# Reading an antibody interface on an Imm50 family immunity protein

The surface covered by this antibody Fv combines a strand near the target's C-terminus, neighboring strands, the N-terminal segment and nearby loops. It offers both nonpolar and charged side chains. The target is an Imm50 family immunity protein from Actinokineospora, possibly a single domain of it.

Target sequence: MTADLTEAISGLDLINLHWDDRGAELSVSFEGPLKRPFSPDEPDHDHVRLRLSFTGVSEFRVRGWSHIPIDSATVTQTADGVEATFTGPATSAEVTARSVELLAVSTFRLAAP

Starting antibody: VH: EVKLLESGPGLVQPSQTLSLTCTVSGFPVALYRVSWVRQPPGKGLEWIAAIALFDRKLYNSALKSRLSINRDTSKSQVFLKMNSLQTEDTAIYFCTRGGDEPALYYWGPGTMVTVSS VL: DIQMTQSPPSLSASLGDKVTITCQASQDIRNKLAWYQQKPGKAPRQLIRYASELMLGTPSRFSGSGSGRDFSFSISNVASEDIASYYCLQYYGLLTFGAGTKLEIK

Computed backbone of the complex, before any changes:
């Protein structure tokens, strides 16, 4: 469901946008505090890193960029594919694509300062 | 640790409906694409169906009219139904998931389905 | 749908040989191709992703190459444990396997 994915990425940092020109694919990576529905790979892991892979991308727009966590994430199935919006205080990203998959989920322990 | 385990009826008769269950653990089933692949005895691998994000249901075009895939996120299970079974549907049925790319990295041990009178 | 044409359907090799298996896609699939090994009675094991990248634990005598429509998989220094069937899989669109290649040792 759309709500499950939105909940999974809400409050995470948007840390990477990667365009793979070999496949016309966009990867969007997030990381932040470990939360449901994810379980730690090891008992002391307190953070999660994940990647969304969009394929068949027809539009991609970014206004501003920062490491500030995303306030709002919406990923919605449409008749023709998917639409995603990721919005934070200094970042707005919009994606239109044929499909999206969740890939590369891992957990880690944040190093102490 | 990612695990997938298939279960099914073993022996079924022609014209009946096949019902298969894939029970998964180690990942949230609602967020990952889970696929079914079959292999008739002595023959090659055939991808047949998947369920992905947003309950998107993907089917092998040759089999689409006979297939239905669903999932129950609270039970961490994916279900495959295939109507109008014929002897040609005799195969080992695997459930699978991708790794860090969409190719199929994690596999269950498979369950044998024999369609016979 | 994307068809994968895999050849040969079977190979017979001596220990230490180099063997090559090919897959041709019906359209450009970029580098979205994987190779699998399947031993009798077992689930397939992914050996290669992105046409040429070895998965963790794949012996270095295995290799893959190609892009677009034409792909090759090779085993150098064939060993007895390499007796298996080998499959390509395209994952650019809906997943499609090649028909497979059975490797036997003479």

Every structure and binding effect here is computed rather than measured. Numbering runs sequentially along each chain, without an antibody numbering scheme. Antibody residues are labelled heavy-chain or light-chain, and the residues they contact belong to the target. Each round is compared with the parent sequence, meaning the best design so far.

## Round 1

Q: Heavy-chain Tyr32, in CDR-H1, rests against Leu102 and Val105. True or false: the Y32G variant is predicted to bind less tightly than the parent sequence.

A: False; predicted binding is roughly equal, and the parent stays. Glycine only grazes Leu102, and heavy-chain Leu53 loses Leu5. However, heavy-chain Phe27 now reaches Val105, which may partly replace the missing ring.

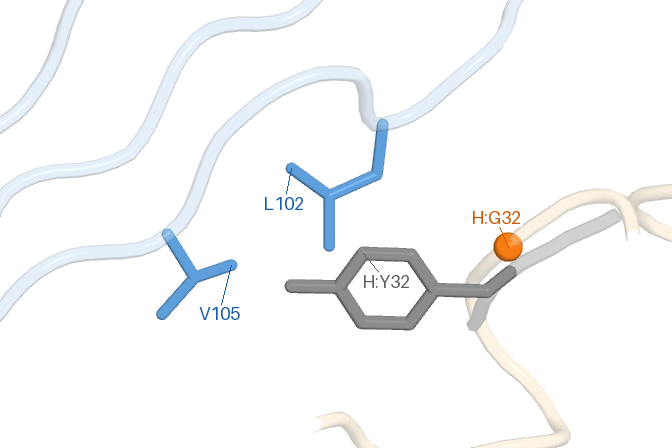
Heavy-chain Y32G beside Leu102 and Val105, with the old side chain gray, the new one orange and target residues blue. Here and below, any dashes link polar atoms that lie close in one sampled model; the text goes by what most predictions agree on, which may be fewer bonds.

## Round 2

Q: Heavy-chain Phe54, in CDR-H2, contacts Met1, Thr2, Val75, Gln77, Val82 and Val100. After the F54K mutation, does predicted binding go down?

A: Yes, sharply, and the mutation is dropped. No reliable bound arrangement emerges. A flexible, charged lysine is probably a poor substitute for a ring among these valines.

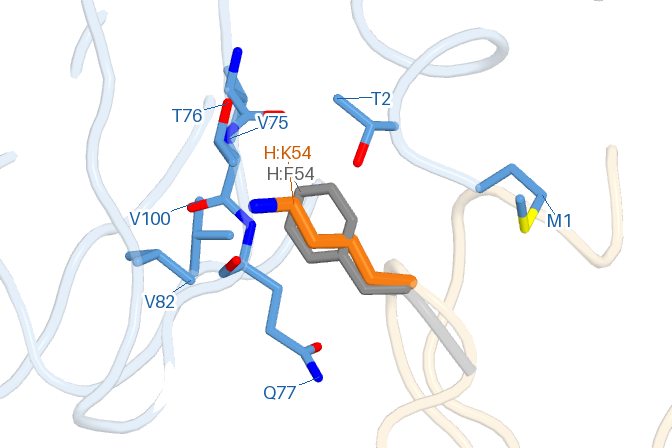
Heavy-chain F54K, overlaid on the parent's pose, near Val75, Gln77, Val82 and Val100.

## Round 3

Q: Heavy-chain Tyr32 lies against Leu102 and Val105. How does the Y32F variant compare with the parent sequence in predicted affinity?

A: It outperforms the parent and replaces it. Phenylalanine keeps the same partners, so the contacts alone do not explain the gain. Removing the hydroxyl may spare a polar group an unfavorable place beside nonpolar side chains.

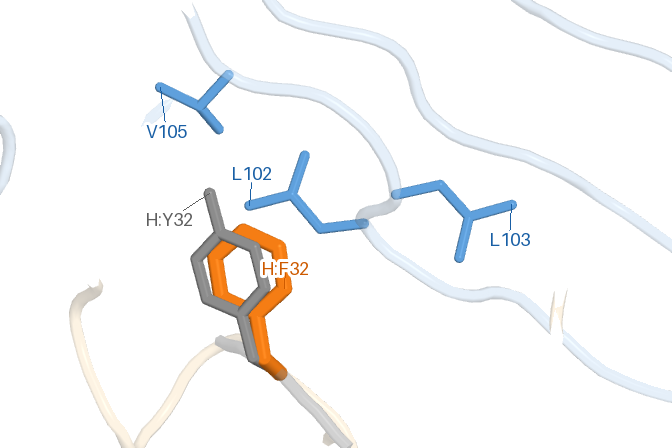
Heavy-chain Y32F with Leu102, Leu103 and Val105.

## Round 4

Q: Heavy-chain Asp100, in CDR-H3, has a backbone hydrogen bond to Arg51. What happens to predicted affinity when D100E is introduced?

A: It holds steady, so the parent stays. Glutamate retains the bond and touches Ala104, while heavy-chain Phe54 loses Val75. A bond made through the backbone plausibly depends little on side-chain length.

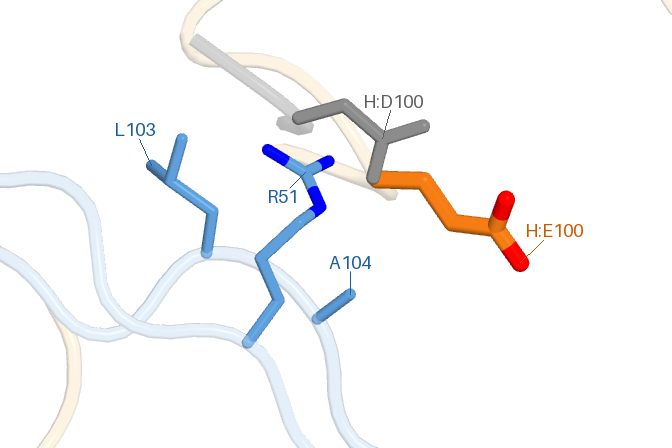
Heavy-chain D100E with Arg51, Leu103 and Ala104.

## Round 5

Q: Heavy-chain Phe54 sits against Thr2, Val75, Gln77, Val82 and Val100. True or false: the F54S variant is predicted to bind less tightly than the parent sequence.

A: True, and it is discarded. The serine forms a backbone hydrogen bond to Gln77, and heavy-chain Arg56 and light-chain Tyr92 pick up Arg98. These additions apparently cannot repay the loss of the ring's broad nonpolar contact.

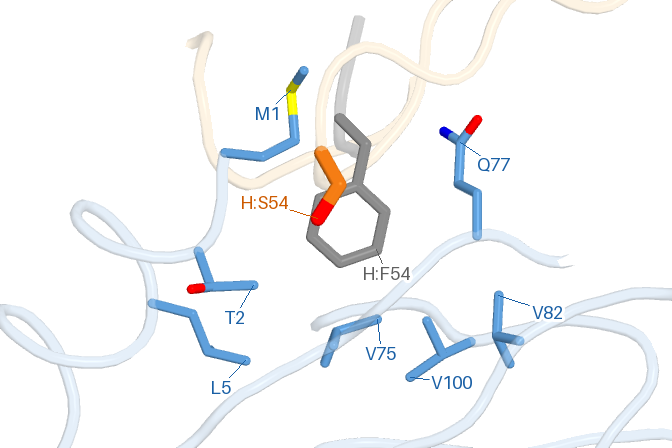
Heavy-chain F54S among Val75, Gln77, Val82 and Val100.

## Round 6

Q: Heavy-chain Leu31, in CDR-H1, contacts Asp4, Leu5, Phe38 and Leu102, while light-chain Tyr50, in CDR-L2, just brushes Glu25. With heavy-chain L31Y and light-chain Y50R together, does predicted binding go down?

A: No, it goes up, and both mutations are carried forward. Heavy-chain Tyr31 spans Ala3, Asp4, Leu5, Ala8, Pro37 and Leu102, whereas light-chain Arg50 finds no lasting partner. Heavy-chain Ala30 gains Ala3, and heavy-chain Leu53 loses Leu5. The tyrosine's wider reach is a plausible explanation, but neither mutation is tested alone, so neither can take the credit.

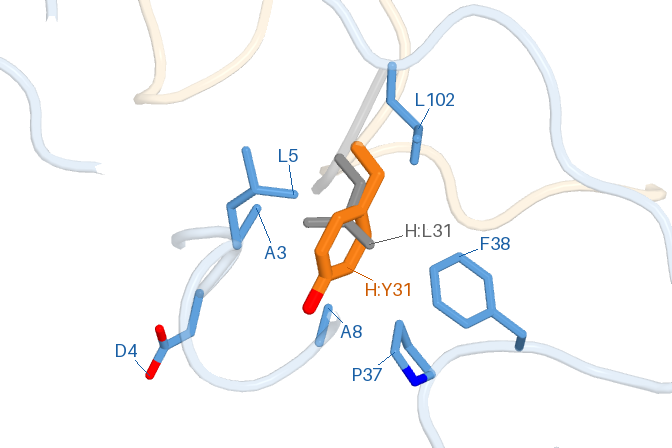
Heavy-chain L31Y with Ala3, Asp4, Leu5, Ala8, Pro37 and Leu102.

## Round 7

Q: Heavy-chain Phe54 covers Val75, Gln77, Val82 and Val100. How does the F54T variant compare with the parent sequence in predicted affinity?

A: It falls far short and is set aside. The model cannot place the antibody with confidence. Like serine, threonine is probably too small and polar for this patch, though why it fares so poorly is unclear.

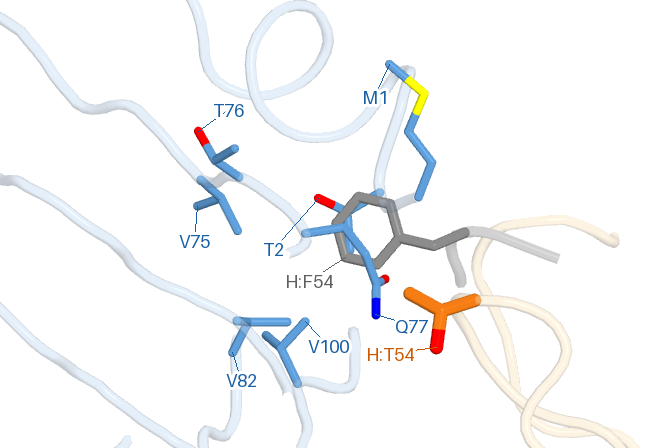
Heavy-chain F54T near Val75, Gln77, Val82 and Val100.

## Round 8

Q: Heavy-chain Ala30, in CDR-H1, nestles against Ala3. What happens to predicted affinity when A30V is introduced?

A: It falls steeply, so alanine stays. Valine makes no consistent contact. Heavy-chain Leu53 loses Val100 and Glu101, and heavy-chain Phe54 loses Val82. New contacts appear, including a salt bridge from light-chain Arg50 to Glu25, but do not compensate. The branched side chain may be too bulky here, shifting the antibody and loosening CDR-H2.

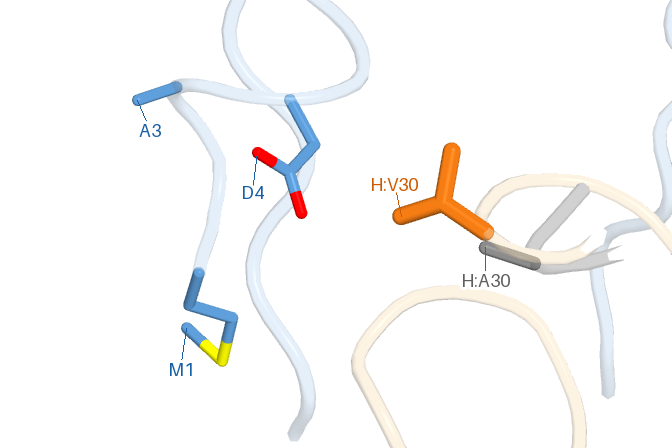
Heavy-chain A30V beside Met1, Ala3 and Asp4.

## Round 9

Q: Heavy-chain Asp100 holds Arg51 through a backbone hydrogen bond. True or false: the D100H variant is predicted to bind less tightly than the parent sequence.

A: False; predicted binding is about level, and the parent stays. Histidine preserves the bond and touches Ala104. Among other shifts, heavy-chain Glu101 forms a salt bridge with Arg51, while heavy-chain Leu53 loses the target's Glu101. Since aspartate, glutamate and histidine perform alike, the backbone seems to matter more here than the charge.

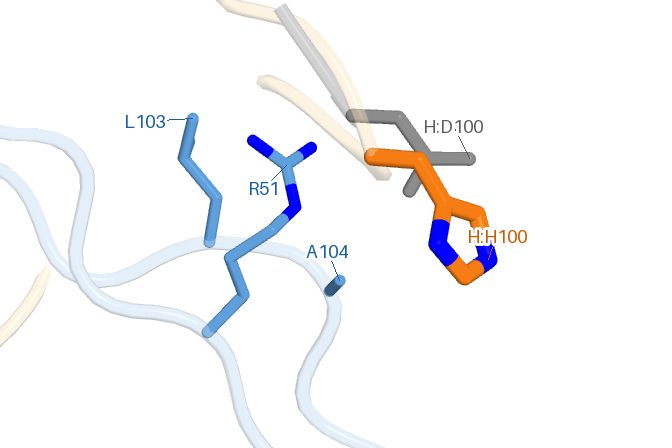
Heavy-chain D100H with Arg51, Leu103 and Ala104.

## Round 10

Q: Light-chain Lys32, in CDR-L1, touches Gly23 and forms a salt bridge with Glu25. After the K32N mutation, does predicted binding go down?

A: Yes, it does, and lysine is retained. Asparagine has no stable partner, probably because it is too short and lacks the charge to engage Glu25. A new salt bridge from light-chain Arg30 to Asp20 and a hydrogen bond from heavy-chain Arg56 to Ser99 do not make up the difference.

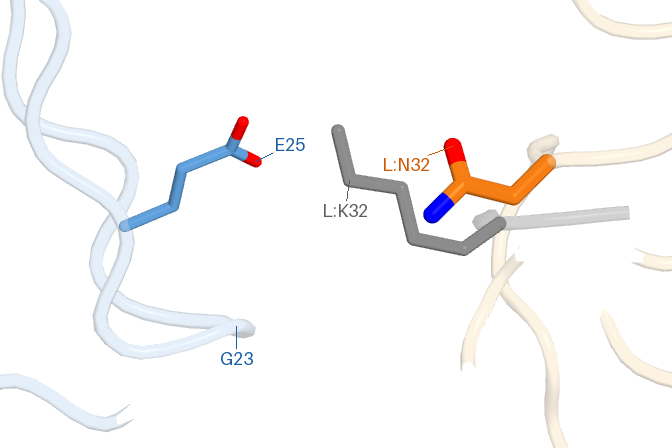
Light-chain K32N with Gly23 and Glu25.

## Round 11

Q: Heavy-chain Phe54 lies over Val75, Gln77, Val82 and Val100. How does the F54Y variant compare with the parent sequence in predicted affinity?

A: It surpasses the parent and takes its place. Tyrosine keeps only Gln77 and Val82, but heavy-chain Leu53 trades the target's Glu101 for Leu5, and heavy-chain Glu101 pairs with Arg51. The gain may come from these adjustments, since the hydroxyl shows no hydrogen bond. Taken with the lysine, serine and threonine results, this suggests the site needs an aromatic ring.

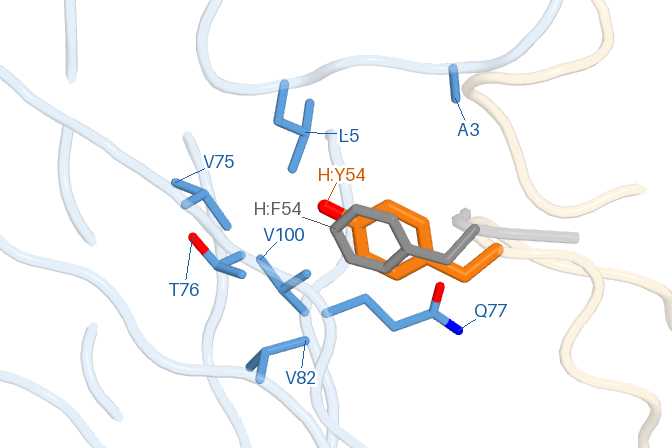
Heavy-chain F54Y with Leu5, Val75, Gln77, Val82 and Val100.

## Round 12

Q: Heavy-chain Phe32 presses against Leu102 and Val105. What happens to predicted affinity when F32I is introduced?

A: It falls, so phenylalanine stays. Isoleucine holds neither partner, and heavy-chain Phe27 takes up Phe38, Leu102 and Val105. Being nonpolar is evidently not enough, and the flat ring may simply reach better. Cover from heavy-chain Phe27 may explain why glycine matched tyrosine earlier, but here it does not equal having phenylalanine in place.

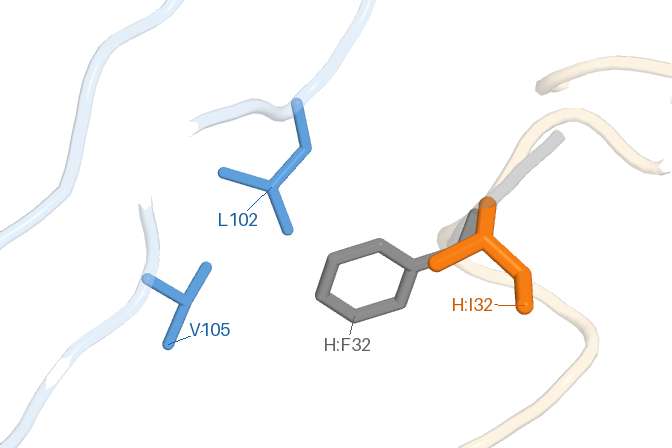
Heavy-chain F32I beside Leu102 and Val105.

## Round 13

Q: Heavy-chain Gly99, in CDR-H3, makes only glancing contact with Leu103 and Ala104. True or false: the G99H variant is predicted to bind less tightly than the parent sequence.

A: False; it is predicted to bind more tightly and becomes the parent. Histidine leans on Ala104, and their backbones form a hydrogen bond. Light-chain Asp28 also gains a salt bridge with Arg22. Replacing flexible glycine may steady the loop while filling unused space.

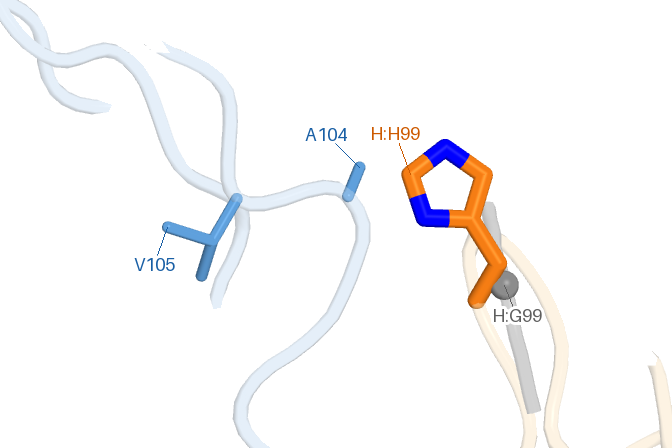
Heavy-chain G99H with Ala104 and Val105.

## Round 14

Q: Light-chain Asp28, in CDR-L1, forms a salt bridge with Arg22. After the D28Y mutation, does predicted binding go down?

A: Yes, and the mutation is rejected. Tyrosine merely skims Arg22, and heavy-chain His99 loses its backbone bond to Ala104, although heavy-chain Asp100 gains a salt bridge with Arg51. A neutral ring apparently cannot replace the charge pairing at this loop.

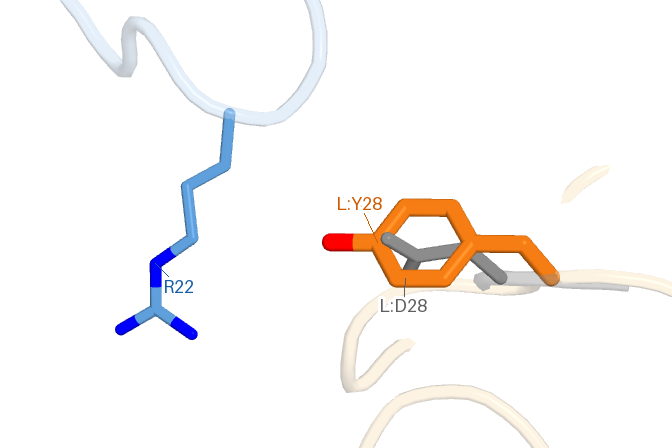
Light-chain D28Y beside Arg22.

## Round 15

Q: Heavy-chain Arg33, in CDR-H1, forms a salt bridge with the target's Glu101. How does the R33D variant compare with the parent sequence in predicted affinity?

A: It falls far below the parent, and arginine stays. No dependable model of the complex results. The likely cause is that aspartate both removes the salt bridge and sets a negative charge opposite another.

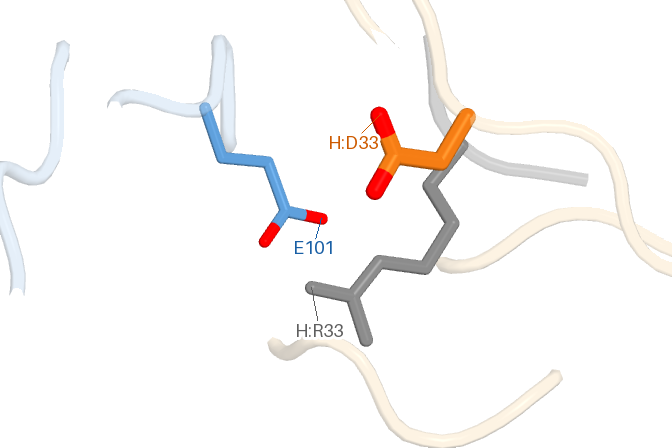
Heavy-chain R33D near the target's Glu101.

## The resulting design

The best design comes from round 13 and carries heavy-chain L31Y, Y32F, F54Y and G99H with light-chain Y50R. It is predicted to bind far better than the starting antibody, with a confidently modelled interface.

Final antibody: VH: EVKLLESGPGLVQPSQTLSLTCTVSGFPVAYFRVSWVRQPPGKGLEWIAAIALYDRKLYNSALKSRLSINRDTSKSQVFLKMNSLQTEDTAIYFCTRGHDEPALYYWGPGTMVTVSS VL: DIQMTQSPPSLSASLGDKVTITCQASQDIRNKLAWYQQKPGKAPRQLIRRASELMLGTPSRFSGSGSGRDFSFSISNVASEDIASYYCLQYYGLLTFGAGTKLEIK

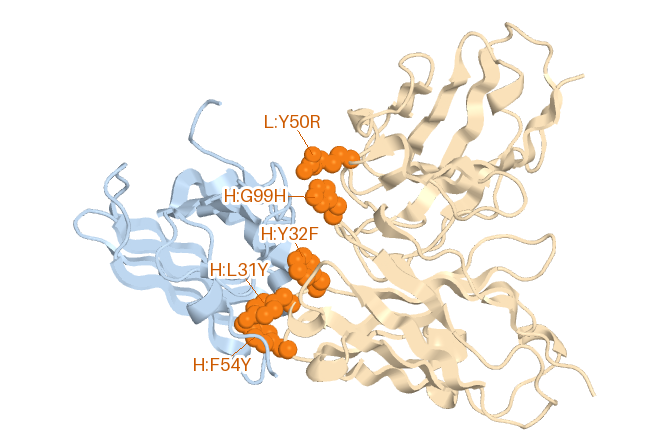
The whole final complex, with the target pale blue, the antibody pale orange and side chains that differ from the start as orange spheres.

## What this target wants from a binder

The predictions favor aromatic rings on the target's nonpolar patches: phenylalanine at heavy-chain 32 against Leu102 and Val105, and tyrosine, ahead of phenylalanine, at heavy-chain 54 against Gln77 and Val82. Heavy-chain Tyr31 links the N-terminal segment to Pro37 and Leu102, though its benefit is seen only together with light-chain Arg50, which ends up near the like-charged Arg51.

They also favor complementary charges: heavy-chain Arg33 facing the target's Glu101, light-chain Lys32 facing Glu25, and light-chain Asp28 facing Arg22. In CDR-H3, histidine is preferred to glycine at position 99 beside Ala104, while position 100 tolerates different side chains with its backbone bond to Arg51 intact.

The changes to avoid, on these predictions, are lysine or small polar residues at heavy-chain 54, isoleucine at heavy-chain 32, the added bulk of valine at heavy-chain 30, and neutralizing or reversing the charges in those three pairs.